Mutating a nanobody against a DUF3168 protein

The target is a DUF3168 domain-containing protein from Oscillospiraceae, and the sequence used may be a single domain of it.

Target sequence: MKEPKDVRAILTATGLPVAYRMWEEGKSPDPPFCVYYAGQANNMAADGVVYFSAQRYTIELYTDAKEPETEALVERALTAAGIYWTKDETYIESEHMHEIIYEIEV

Starting nanobody: QVQLVESGGGLVQAGGSLRLSCAASGFTFSTARMAWYRQAPGKEREWVAAIIRRIGFTKYADSVKGRFTISRDNAKNTVYLQMNSLKPEDTAVYYCYVYLSGDYWGQGTQVTVSA

In silico complex, binder last:
């Protein structure tokens, strides 16, 4: 499995600000931006040999308004990289913004 | 049972500072999305600030940006609003808010800024 930077490279190519997991204190940008983080690796193994490995990532896209064009930037980049993605979206009154969650395996 | 209890309000002169506290209980504090709202007499409740601690993100209404700071102390299950350079137009009842499966509000604390 390639290092996390492949996911970062895909996201950075969109032109959006990107952080792994979280922003440094005082450094969070205004939306739109992405954060992403790795989940548990899915491995199939026998006698200590890994036969199948897939790394889960969660990508969180934040926007101030519903921005289909911004969402499409992320989705096109993932699709062009051959990555299957699922999407869940919500508006959160406490934050006055949209949060779009992509779940992927690479 | 979700509870939000605000404190720290009071009377202060313009240019002064106050720190509001919101003690929270009855939900998972570390993943909660919390905010401060305020309501001036005769006006609708308006959003002031929000925090997503997990990703290091804070957001402020334009009217308070640069003067107010939202923070939280997970050990004390408390969200704070530090209000500096207060103006008479900041006079309002300030409410702590959390979104879970629905909206939950505290009782509010009065802030009065005299000229």
């Amino acid at each position: 499995m390639k290092e996390p930077k492949d996911v970062r490279a895909i996201l950075t190519a969109t032109g959006l600000p990107v952080a792994y997991r979280m922003w440094e204190e005082g450094k969070s940008p205004d939306p739109p931006f992405c954060v992403y983080y790795a989940g548990q690796a899915n491995n199939m193994a026998a006698d200590g040999v890994v036969y199948f490995s897939a790394q889960r990532y969660t990508i969180e896209l934040y926007t101030d308004a519903k921005e289909p064009e911004t969402e499409a930037l992320v989705e096109r980049a993932l699709t062009a990289a051959g990555i299957y993605w699922t999407k869940d979206e919500t508006y959160i009154e406490s934050e006055h913004m949209h949060e779009i969650i992509y779940e992927i395996e690479v | 049972q979700v509870q939000l209890v605000e404190s720290g309000g009071g009377l202060v002169q313009a240019g002064g500072s106050l720190r509001l506290s919101c003690a929270a209980s009855g939900f998972t504090f570390s993943t909660a999305r919390m905010a401060w709202y305020r309501q001036a007499p005769g006006k609708e409740r308006e959003w002031v600030a929000a925090i997503i601690r997990r990703i290091g993100f804070t957001k402020y209404a334009d009217s308070v940006k640069g003067r107010f700071t939202i923070s939280r102390d997970n050990a004390k299950n408390t969200v704070y609003l530090q209000m500096n350079s207060l103006k008479p137009e900041d006079t309002a009842v300030y409410y702590c808010y959390v979104y879970l499966s629905g909206d939950y509000w505290g009782q509010g604390t009065q802030v009065t800024v005299s000229a």

The site combines a sheet surface (F33, V35, E60, Y62), the loop from R21 to P31, and the stretch from I92 to M97, which includes a short helix. Hydrophobic patches here lie among acidic side chains. Residues are numbered sequentially along each chain, not by an antibody scheme. All structures and changes in binding are predictions, not measurements.

The first variant is I55->L, in the nanobody's CDR2, and it scores below the starting design. I55 rests against target F33, V35 and Y62, while its backbone hydrogen bonds to the backbone of target W23. The leucine variant has no reliable pose. Leucine is the same size as isoleucine but branches farther from the backbone, so this patch may be sensitive to shape as well as hydrophobicity.

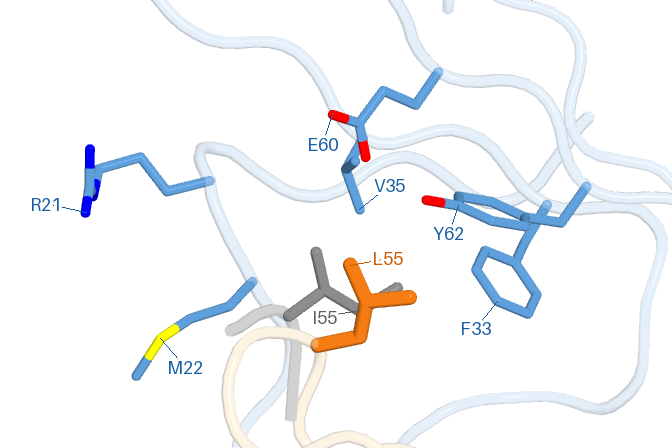
Nanobody I55->L near target F33, V35 and Y62, with the old side chain gray, the new one orange and target residues blue. Here and below, any dashes link polar atoms that lie close in one sampled model; a bond that most other predictions lack is treated as absent in the text.

With K59->E, also in CDR2, the modelled interaction gets weaker. K59 forms a salt bridge with target D64 and hydrogen bonds to the backbone of target E95 and H96. The variant cannot be placed with confidence, but glutamate would bring a negative charge toward D64 and could not donate those hydrogen bonds.

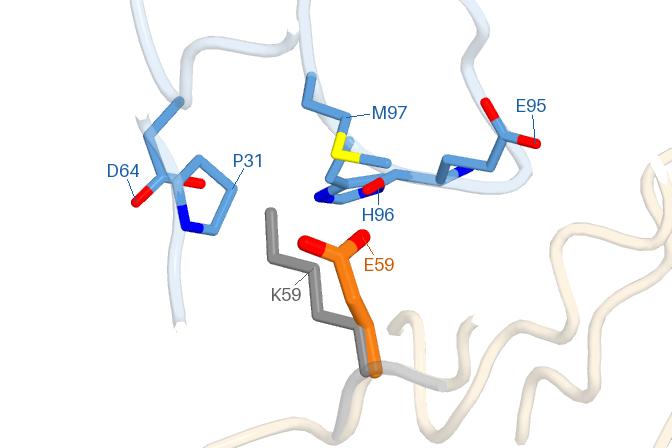
K59->E laid onto the earlier design's pose, with target D64, E95 and H96.

K59->H also scores below the starting design, which remains the current lead. Its binding geometry is uncertain. Histidine can donate a hydrogen bond, but it is shorter than lysine and mostly neutral. Taken with the glutamate result, this suggests that the position needs reach and positive charge.

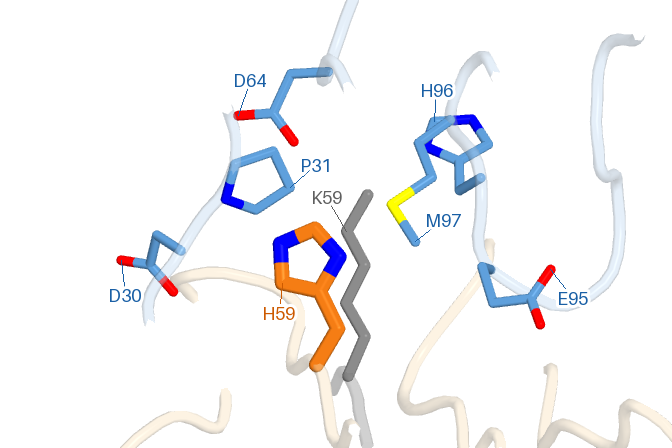
K59->H beside target D64, E95, H96 and M97.

G56->R, in CDR2, makes the modelled interaction stronger. Glycine only grazes target M22, W23 and S28. Arginine lies along M22, W23 and E25 and forms a salt bridge with E25. The likely benefit is that a side chain now covers a loop that glycine left largely unused. This variant becomes the current lead.

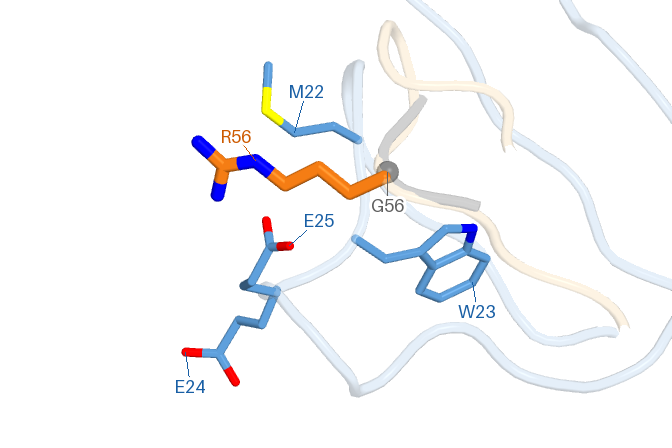
G56->R beside the target loop from M22 to E25.

Next is R33->M, in CDR1, which scores far below the current lead. R33 touches target I92 and E95 and pairs with E99 in a salt bridge. Methionine cannot keep that charge pair, which may be costly in this design, although the variant gives no trustworthy pose to check. R33 is kept.

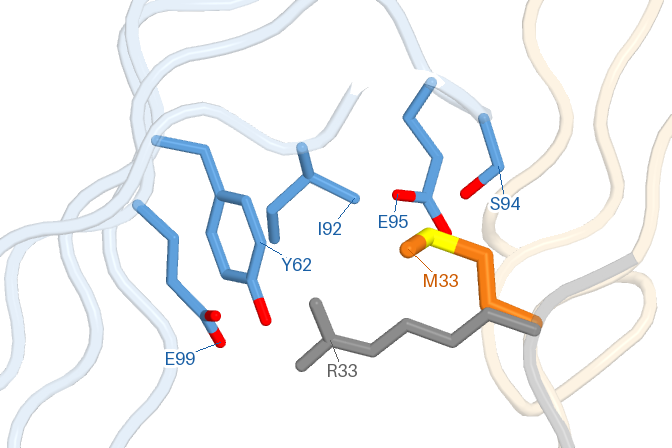
R33->M laid onto the earlier design's pose, with target I92, E95 and E99.

The modelled interaction gets much weaker with A50->Y. This CDR2 alanine sits directly against target E95. The tyrosine variant does not settle into a clear binding mode, and a plausible reason is that a large ring cannot fit where a methyl group already meets the target helix.

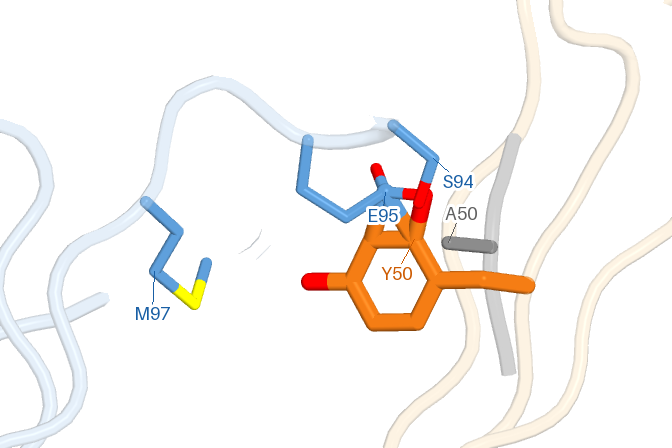
A50->Y next to target S94, E95 and M97.

R56->N scores about level with the current lead. Asparagine gives up the salt bridge with target E25, but it still touches W23 and adds a hydrogen bond to that residue's backbone. Nearby, nanobody R54 gains a hydrogen bond to target Y62 and a salt bridge with E99. These gains may offset the loss, so a positive charge at 56 appears to be optional. R56 stays.

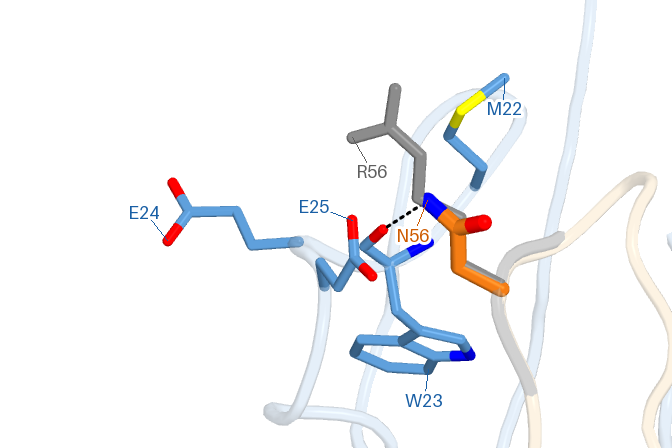
R56->N with target M22, W23, E24 and E25.

R56->K leaves the modelled interaction essentially unchanged. Lysine reproduces arginine's contacts with target M22, W23 and E25, including the salt bridge. Either long, basic side chain seems to serve, and the current lead keeps arginine.

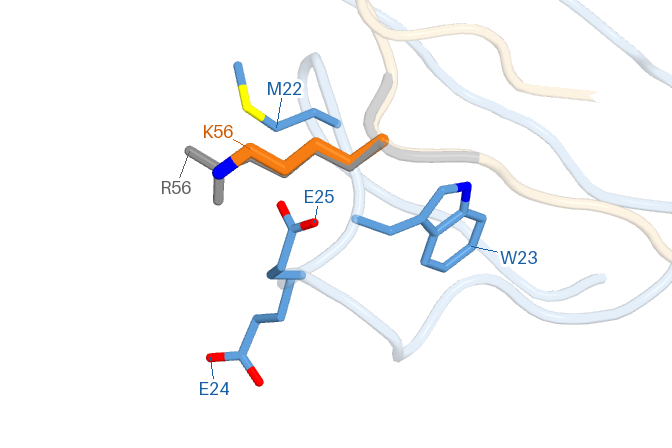
R56->K alongside target residues M22 to E25.

I55->Y scores far below the current lead. It replaces the isoleucine that sits on target F33, V35 and Y62 with a larger ring carrying a hydroxyl, and no dependable pose results. Aromatic neighbours do not guarantee room for another aromatic, and tyrosine probably crowds this spot.

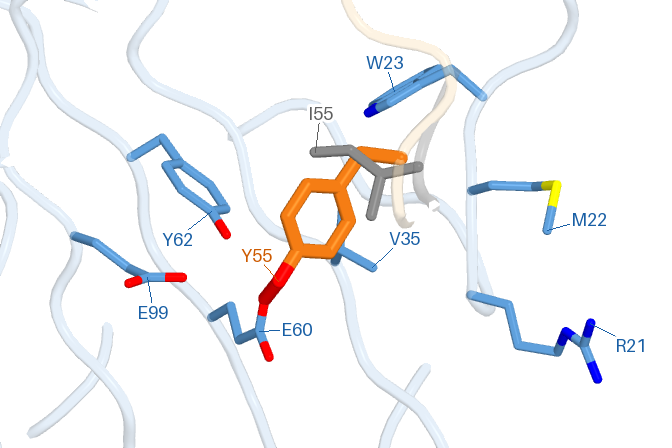
I55->Y among target W23, V35, E60 and Y62.

With F57->Y, in CDR2, the modelled interaction weakens. F57 nestles among target S28, P31, F33 and M97, a mostly nonpolar group. The mutation adds only a hydroxyl, yet the variant's placement becomes uncertain. That hydroxyl may lack space, or it may be buried without a hydrogen bond partner.

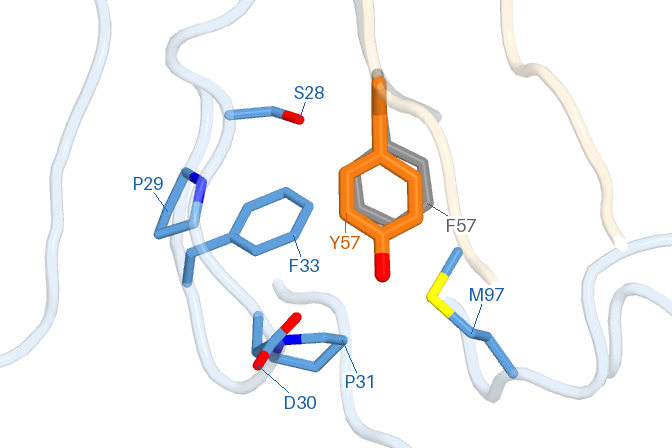
F57->Y with target S28, P31, F33 and M97.

R53->I, again in CDR2, scores far above the current lead. Neither arginine nor isoleucine keeps a consistent contact with the target, so direct contacts do not explain the result. Elsewhere, nanobody I52 now touches target Y62, framework R72 gains a salt bridge with target E25, and nanobody K65 loses one with target D30. The mutation may act indirectly, by changing the shape of CDR2 or how the nanobody sits. The current lead now carries R53->I + G56->R.

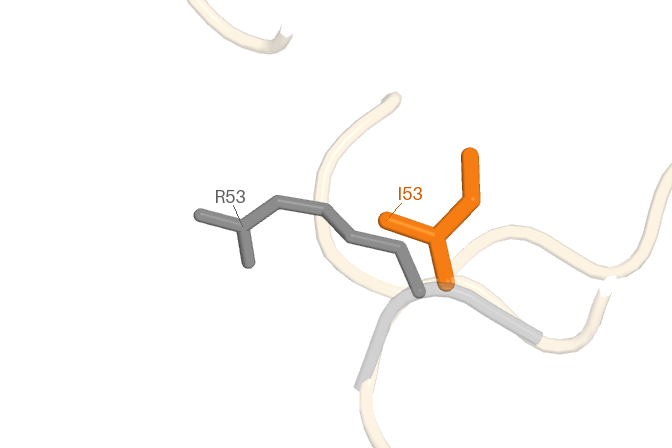
R53->I, with no target residue near enough to be drawn.

R33->M is tried again on this new background, and the modelled interaction gets stronger. Methionine keeps the contact with target I92 and loses the salt bridge with E99, while its backbone gains a hydrogen bond to target S94. The backbone of nanobody I51 also gains a hydrogen bond to target E95, and Y99 in CDR3 now touches target E93.

The same mutation scored far lower before, and the two backgrounds differ only at position 53. Perhaps I53 seats the nanobody so that the E99 salt bridge matters less than a close fit to the helix. The mutation is carried forward, giving R33->M + R53->I + G56->R.

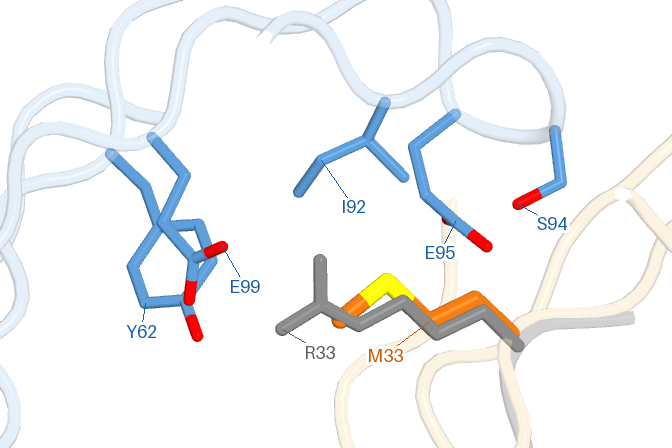
R33->M near target I92, S94, E95 and E99.

I55->W makes the modelled interaction much weaker. In the current lead, I55 still covers target F33, V35 and Y62 and holds its backbone hydrogen bond to W23. The tryptophan variant has no well-defined pose. As with tyrosine, the side chain is probably too bulky for the space.

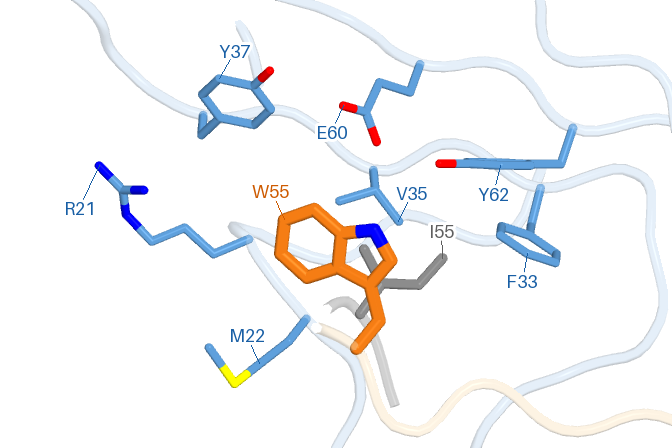
I55->W laid onto the earlier design's pose, with target F33, V35, Y37 and Y62.

I51->V, in CDR2, scores about the same as the current lead. Both residues hydrogen bond to target E95 through their backbone, which likely explains why trimming one carbon from the side chain matters little. I51 is retained.

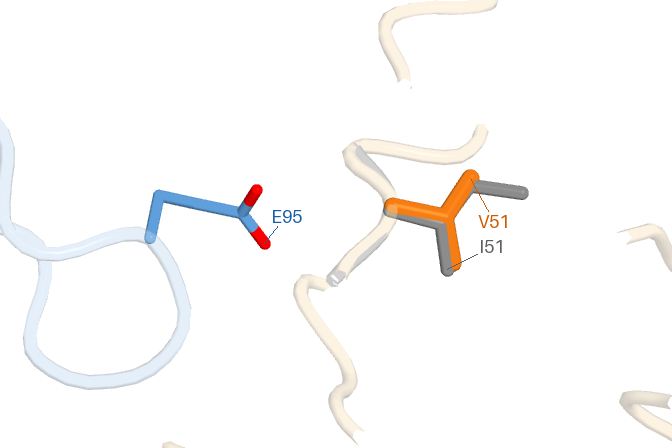
I51->V beside target E95.

R54->H falls far below the current lead. In CDR2, R54 forms a salt bridge with target E60. Histidine still reaches E60, but with only a hydrogen bond, and nanobody K59 loses its hydrogen bond to the backbone of target H96. A mostly neutral donor seems a poor substitute for the charge pair, and the disturbance may spread across the interface.

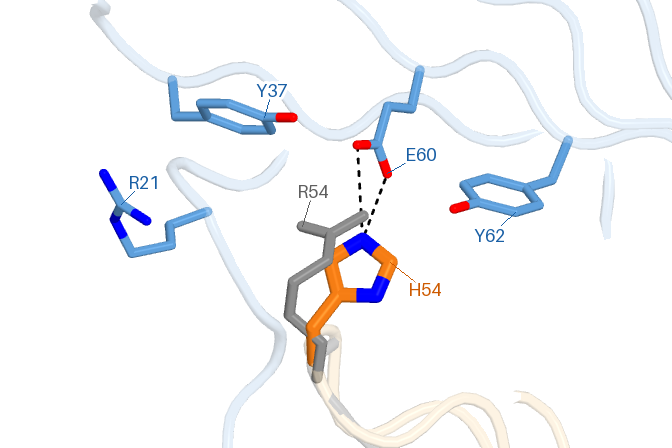
R54->H with target R21, Y37, E60 and Y62.

With I55->S, the modelled interaction is much weaker, and the variant cannot be positioned reliably. Serine is small and polar, so it would presumably leave target F33, V35 and Y62 poorly covered. Smaller, larger and differently branched residues all score below isoleucine here, which points to a need for both nonpolar character and a particular shape.

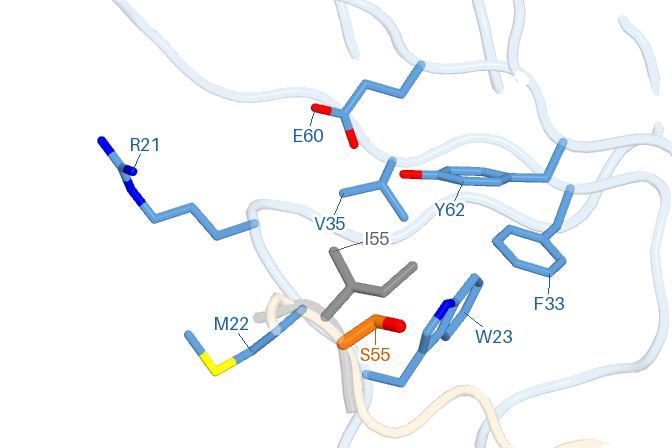
I55->S laid onto the earlier design's pose, with target W23, F33, V35 and Y62.

The best design overall is R33->M + R53->I + G56->R. It scores far above the starting nanobody, and its interface is predicted with confidence.

Final sequence: QVQLVESGGGLVQAGGSLRLSCAASGFTFSTAMMAWYRQAPGKEREWVAAIIIRIRFTKYADSVKGRFTISRDNAKNTVYLQMNSLKPEDTAVYYCYVYLSGDYWGQGTQVTVSA

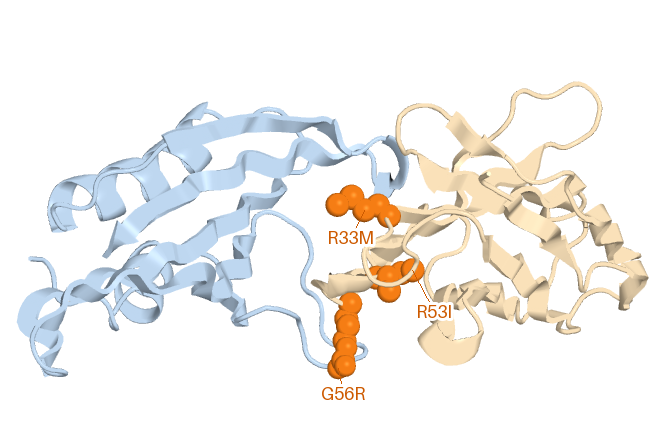
The whole final complex, with the target pale blue, the nanobody pale orange and side chains that differ from the start as orange spheres.

The predictions favor a binder whose CDR2 supplies a closely fitted hydrophobic centre flanked by positive charges. The centre is isoleucine at 55, on target F33, V35 and Y62, and phenylalanine at 57, against target P31, F33 and M97. The charges are arginine at 54 for target E60 and lysine at 59 for target D64. Position 56 does better with a side chain that reaches the target's W23 loop, and arginine, lysine and asparagine score alike.

Along the target's I92 to H96 stretch, the predictions favor a small residue at binder position 50 and accept isoleucine or valine at 51. Framework Y37 and W47 and CDR3 Y97 and Y99 also contact this stretch, though no variant tests them. Isoleucine is strongly preferred to arginine at 53 despite having no steady contact, and methionine beats arginine at 33 only in the design that already has I53.

The changes to avoid, by these predictions, are leucine, large aromatics or serine at 55, a bulky ring at 50, an added hydroxyl at 57, and loss of the long, basic side chains at 54 and 59.